Biochemist: The target is an acyl-CoA thioester hydrolase from unclassified Desulfobulbaceae.

Target sequence: MRTLYVDTDRSQVVYHANYLRYFEFGRAELMRAAAYPYKKIEESGYIYPIIKTELNYYSPLFYDDLMYIHTRPARIEMVKLQFDYLITRADSGEICCTGFTKHCAVNGKHIPVEIDEQTVNLWNEFPRS

Starting nanobody, numbered sequentially along the chain: QVQLQESGGGLVQPGGSLRLSCAASGSIENYDLLGWYRQAPGKQREQVATITSYGRTNYADSVKGRFTISRDNAKNTVYLQMNSLKPEDTAVYYCNAIGIEEGGKAYQSWGQGTQVTVSS

Structural biologist: All the structures and effects here are computed from models of the binding interface, not measured.

Biochemist: What does G104->P do in the nanobody's CDR3?

Structural biologist: It is predicted to bind more weakly than the starting design. The backbone of G104 hydrogen-bonds to the target's Y58 and T98, while the proline variant cannot be placed reliably on the target. Proline restricts the backbone and has no amide hydrogen to donate, so it may prevent the loop from making those bonds.

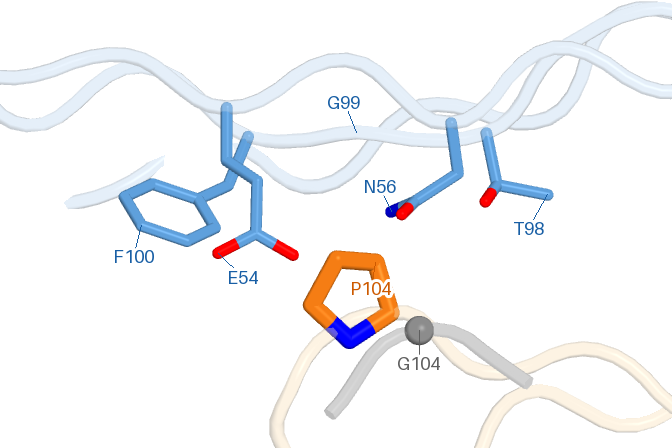
G104->P near the target's E54, N56, T98, G99 and F100, with the old side chain in gray, the new one in orange and target residues in blue. Each close-up shows one of several predicted models, with close polar atoms joined by dashes; the discussion ignores those that don't recur across predictions.

Biochemist: And Q108->R, further along CDR3?

Structural biologist: That mutation is predicted to be damaging. Q108 hydrogen-bonds to the backbone of the target's G93 and rests against its I95. With arginine, the model finds no convincing arrangement of the complex. A longer, charged side chain may fit poorly where a neutral amide reaches the backbone.

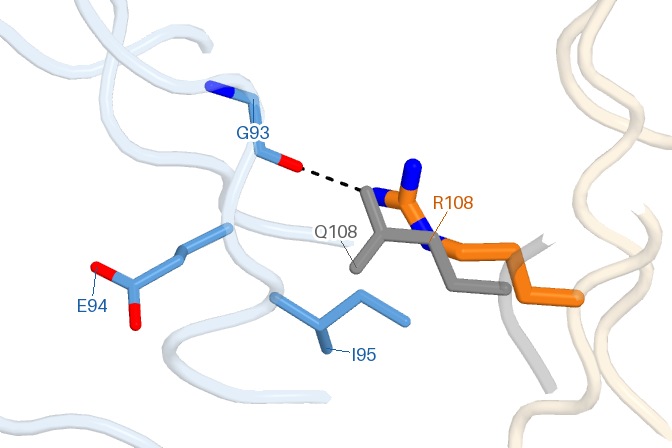
Q108->R beside the target's G93, E94 and I95.

Biochemist: How does R56->N fare in CDR2?

Structural biologist: Predicted binding is essentially unchanged. The arginine only grazes the target's L30, and the asparagine only grazes its P127. Nearby, the binder's Y54 moves its hydrogen bond from the backbone of the target's T71 to that of P73 and packs there, with no net benefit. The starting design remains the current lead.

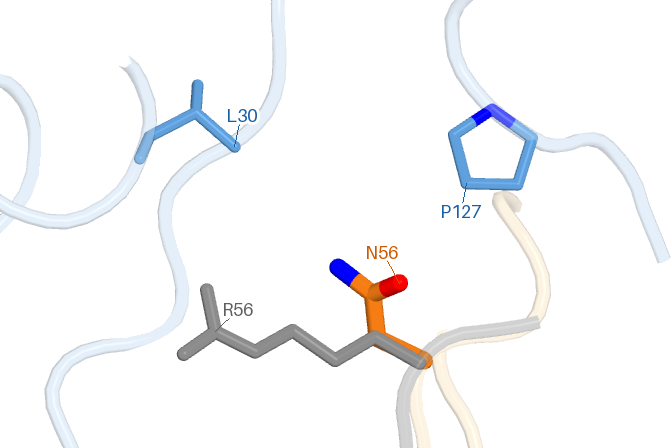
R56->N with the target's L30 and P127.

Biochemist: What about removing a CDR3 side chain with K105->G?

Structural biologist: It is predicted to be tolerated, with no gain. Lysine and glycine alike just brush the target's Y58, which suggests that the lysine's length and charge contribute little. The current lead keeps K105.

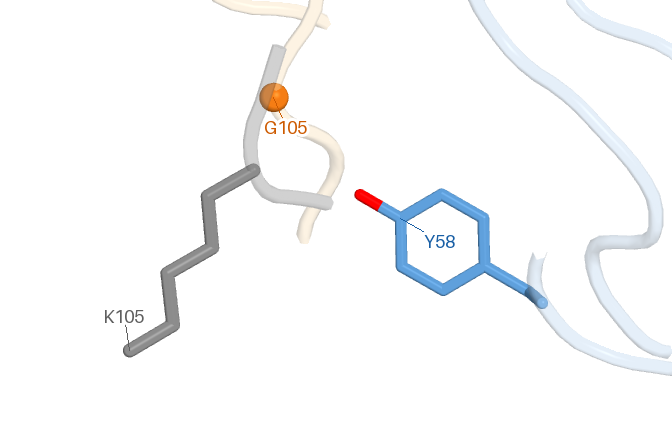
K105->G next to the target's Y58.

Biochemist: What happens with R56->V in CDR2?

Structural biologist: Predicted binding stays about level, so it is not kept. Valine gives up the faint touch on the target's L30 and finds no lasting partner. Elsewhere, the binder's E102 gains a salt bridge to the target's R75, while the binder's R45 loses its hydrogen bond to the backbone of the target's S92. Position 56 looks peripheral, since three quite different side chains serve equally well.

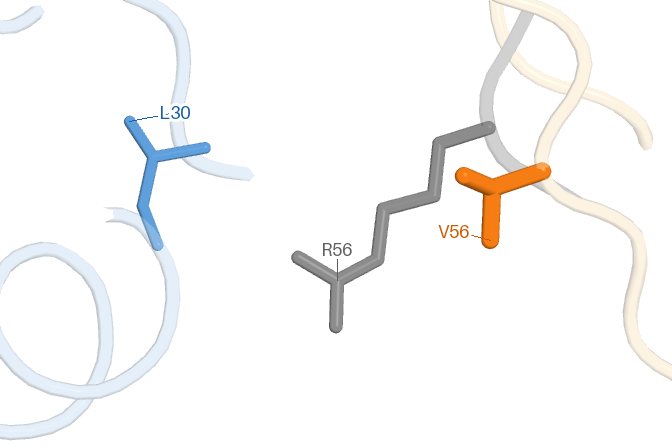
R56->V near the target's L30.

Biochemist: What is the effect of A106->F in CDR3?

Structural biologist: Predicted binding is weaker. A106 nestles against the target's Y58 and I95, and its backbone hydrogen-bonds to that tyrosine. The phenylalanine variant yields no dependable model of the complex. Those neighbours could suit a nonpolar group, but an aromatic ring is probably too large for the space.

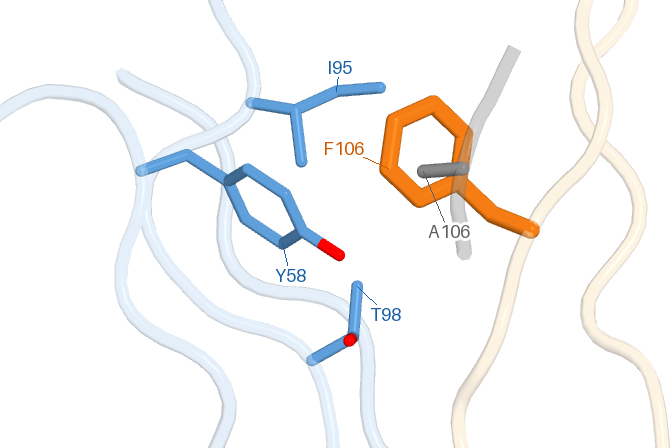
A106->F among the target's Y58, I95 and T98.

Biochemist: And I98->Y, near the start of CDR3?

Structural biologist: This variant is predicted to bind more weakly. I98 lies against the target's L86 and I95, a good chemical match between aliphatic side chains. With tyrosine, the nanobody's placement becomes uncertain, so I can only infer that the bulky ring and its hydroxyl disturb that fit.

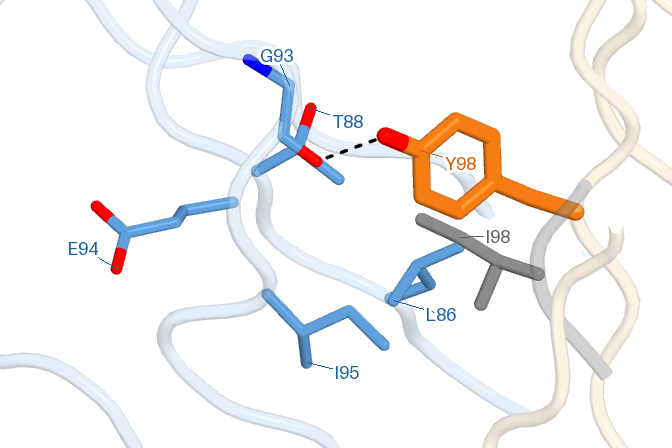
I98->Y with the target's L86, T88, G93, E94 and I95.

Biochemist: How about N58->T in the nanobody's CDR2?

Structural biologist: The mutation is predicted to be neutral. The asparagine has no consistent partner, whereas threonine packs against the target's Y68. An added contact need not improve the prediction, and the starting design is still the current lead.

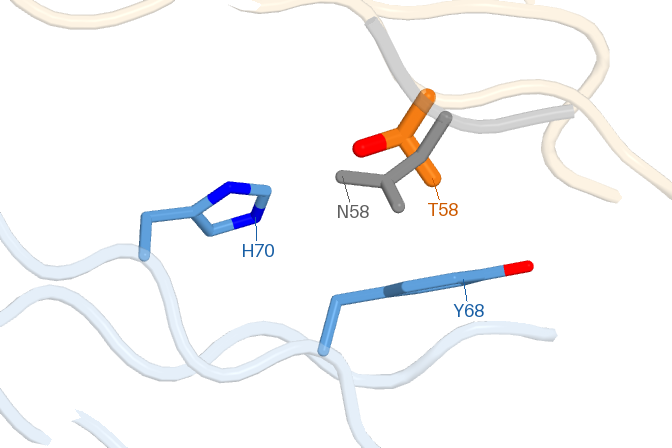
The binder's N58->T beside the target's Y68 and H70.

Biochemist: What does A106->P do in CDR3?

Structural biologist: It is predicted to bind more tightly and becomes the current lead. Proline keeps alanine's packing on the target's Y58 and I95 and also reaches T98, although the backbone hydrogen bond to Y58 goes. The binder's I100 gains a backbone hydrogen bond to the target's R72 and packs on D84 and Y85. In CDR2, Y54 loses its hydrogen bond to the target's T71 and its packing on R72. My inference is that the compact ring fills the space while holding CDR3 in a useful shape.

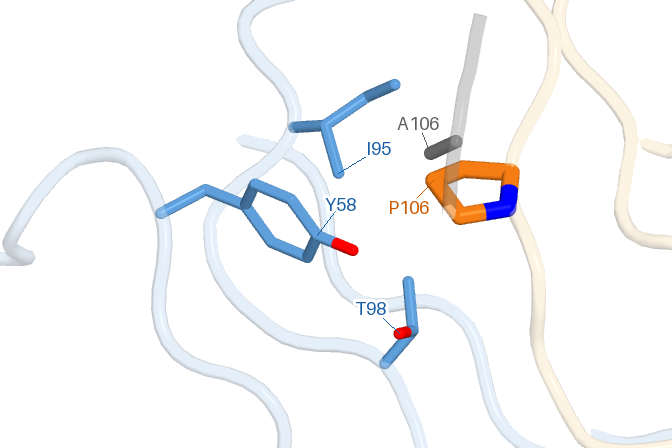
A106->P among the target's Y58, I95 and T98.

Biochemist: On that background, what about I98->V?

Structural biologist: Predicted binding is stronger, so the current lead now carries I98->V/A106->P. Valine retains isoleucine's contacts with the target's L86 and I95 and adds T88, though the binder's I100 loses its backbone hydrogen bond to the target's R72. Being one carbon smaller, valine may let this strand sit more comfortably. That would also fit the result with tyrosine.

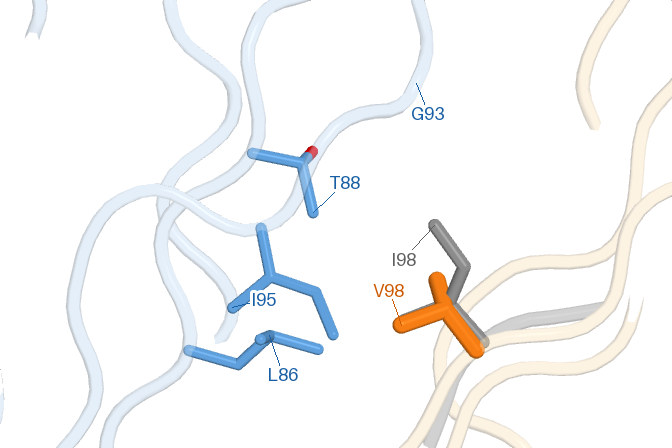
I98->V with the target's L86, T88, G93 and I95.

Biochemist: How does P106->Y compare with the current lead?

Structural biologist: It is predicted to bind much more weakly. Tyrosine touches the same target residues as proline, namely Y58, I95 and T98. The losses appear elsewhere: the binder's D32 no longer packs on the target's H70, and the backbone of the binder's G103 loses a hydrogen bond to the target's D84. Making room for the ring, without proline's constraint, may displace the loop and its neighbours.

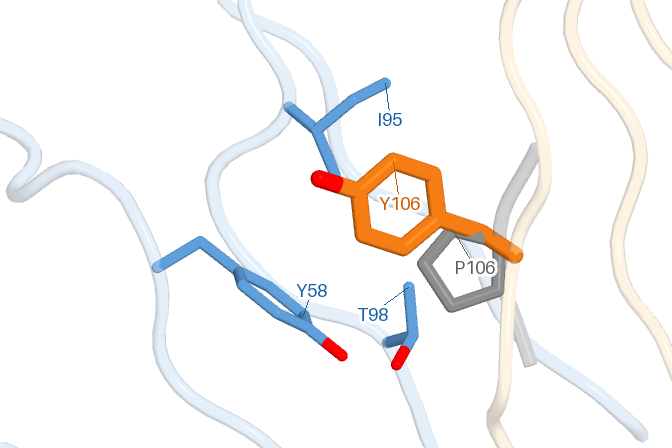
P106->Y against the target's Y58, I95 and T98.

Biochemist: And P106->Q?

Structural biologist: Predicted binding is far weaker here too. Proline's snug seat on the target's Y58, I95 and T98 gives way to a complex that cannot be modelled with confidence. Glutamine is longer, flexible and polar. Taken with phenylalanine and tyrosine, it suggests that this site prefers something compact and nonpolar, so proline stays.

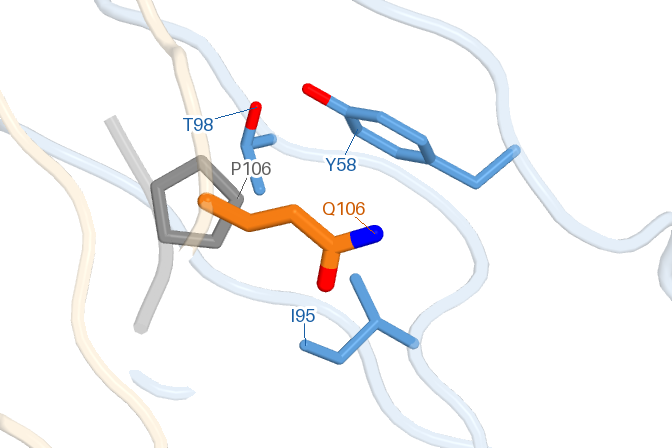
P106->Q near the target's Y58, I95 and T98.

Biochemist: What about the next residue along, with Y107->R?

Structural biologist: It is predicted to be tolerated, without improving on the current lead. The tyrosine makes only glancing contact with the target's R72, and the arginine brings a positive charge close to that same residue. One might expect repulsion, but no penalty shows, and the contacts do not say why.

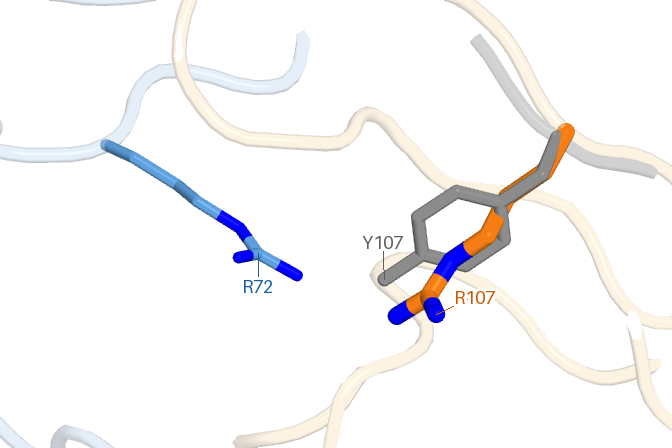
Y107->R beside the target's R72.

Biochemist: What does I100->M do in CDR3?

Structural biologist: That mutation is predicted to be advantageous and joins the current lead. Isoleucine packs on the target's D84, Y85, L86 and T98. Methionine leaves T98 but keeps the others, extends to H70, T71 and R72, and restores the backbone hydrogen bond to R72. Its flexible, unbranched chain seems suited to lying across these neighbouring strands. There are costs: the binder's V98 loses the target's L86, G104 loses its hydrogen bond to the target's T98, and P106 leaves the target's Y58.

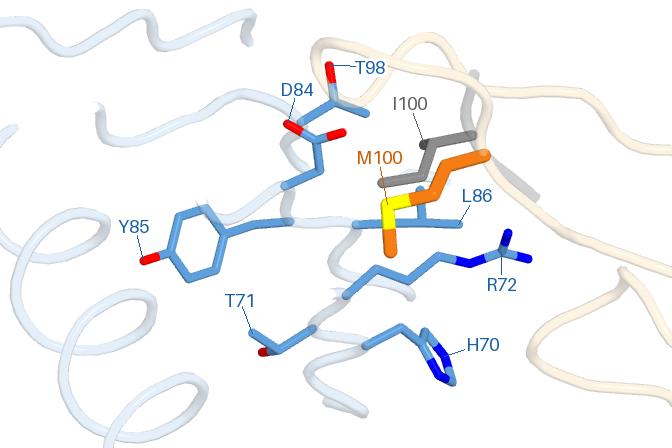
I100->M with the target's H70, T71, R72, D84, Y85, L86 and T98.

Biochemist: How does T50->H fare in CDR2?

Structural biologist: The variant is predicted to bind far more weakly and is dropped. Threonine scarcely meets the target's Y68, while histidine packs against it. However, the binder's L33 loses Y68, and the binder's Q47 and V98 lose their packing on the target's A90 and T88, respectively. The contacts that V98, G104 and P106 gave up with methionine return, but evidently do not compensate. The larger ring may wedge against Y68 and shift the nanobody.

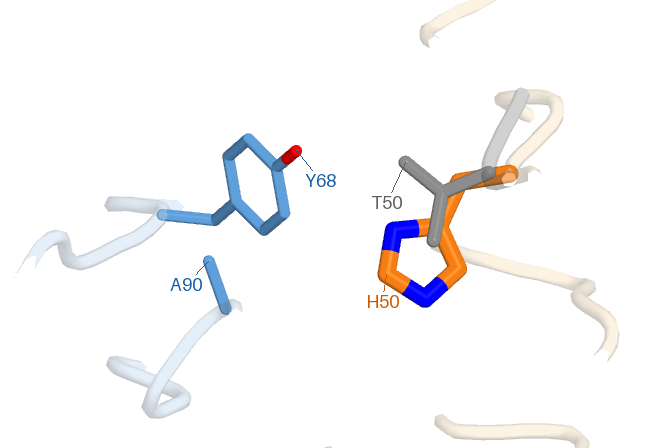
T50->H near the target's Y68 and A90.

Biochemist: And G103->S in CDR3?

Structural biologist: Predicted binding is weaker than for the current lead. The glycine backbone hydrogen-bonds to the target's D84, whereas serine merely skims the target's E54. The binder's M100 loses the target's H70 and T71, and the binder's E102 loses its salt bridge to the target's R75. Added packing of the binder's D32 on the target's L86, and of P106 on the target's Y58, is not enough. The loop may need a backbone shape here that glycine adopts more easily.

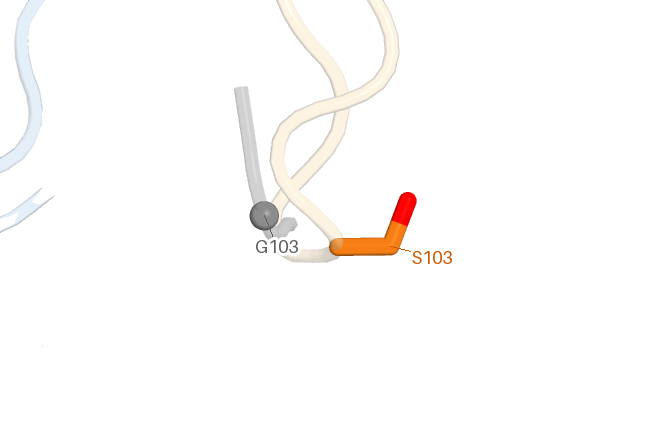
G103->S with the old binder laid onto the new pose and no target residue close enough to be drawn.

Biochemist: Which design comes out best overall?

Structural biologist: The one carrying I98->V/I100->M/A106->P, all in CDR3. It is predicted to bind much more tightly than the starting nanobody, although confidence in its modelled interface is only moderate.

Final sequence: QVQLQESGGGLVQPGGSLRLSCAASGSIENYDLLGWYRQAPGKQREQVATITSYGRTNYADSVKGRFTISRDNAKNTVYLQMNSLKPEDTAVYYCNAVGMEEGGKPYQSWGQGTQVTVSS

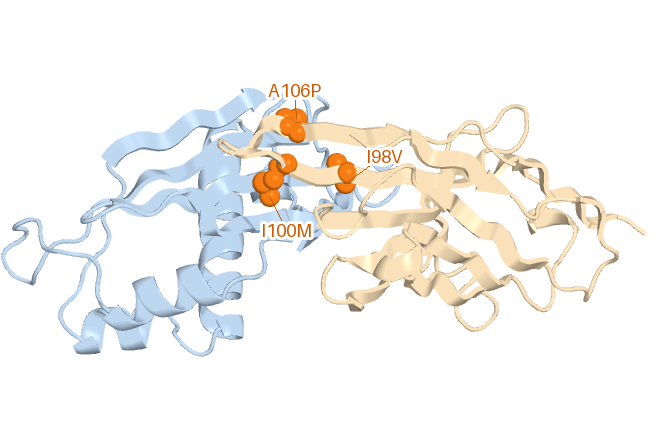
The whole final complex, with the target in pale blue, the binder in pale orange and the side chains that differ from the start as orange spheres.

Biochemist: What does this target want from a binder?

Structural biologist: The predictions favor a CDR3 with closely fitted nonpolar side chains on the target's strands. That means a small branched valine at 98 against the target's T88 and I95, a flexible methionine at 100 spanning its H70 to R72 and D84 to L86, and a compact proline at 106 on its I95 and T98. They also favor keeping glycine at 103 and 104, and glutamine at 108 to reach the backbone of the target's G93.

Around that core, the binder's D32 and E102 form salt bridges with the target's R72 and R75. The binder's L33 and Q47 meet the target's Y68, while Y37 and Q47 hold the target loop from A90 to G93. None of those binder residues is mutated here, so their importance is inferred from contacts alone.

Binder positions 56, 58, 105 and 107 accept the substitutions tried, without predicted benefit. The things to avoid are bulky rings at 50, 98 and 106, glutamine at 106, arginine at 108, and replacements that constrain the glycines in the CDR3 loop.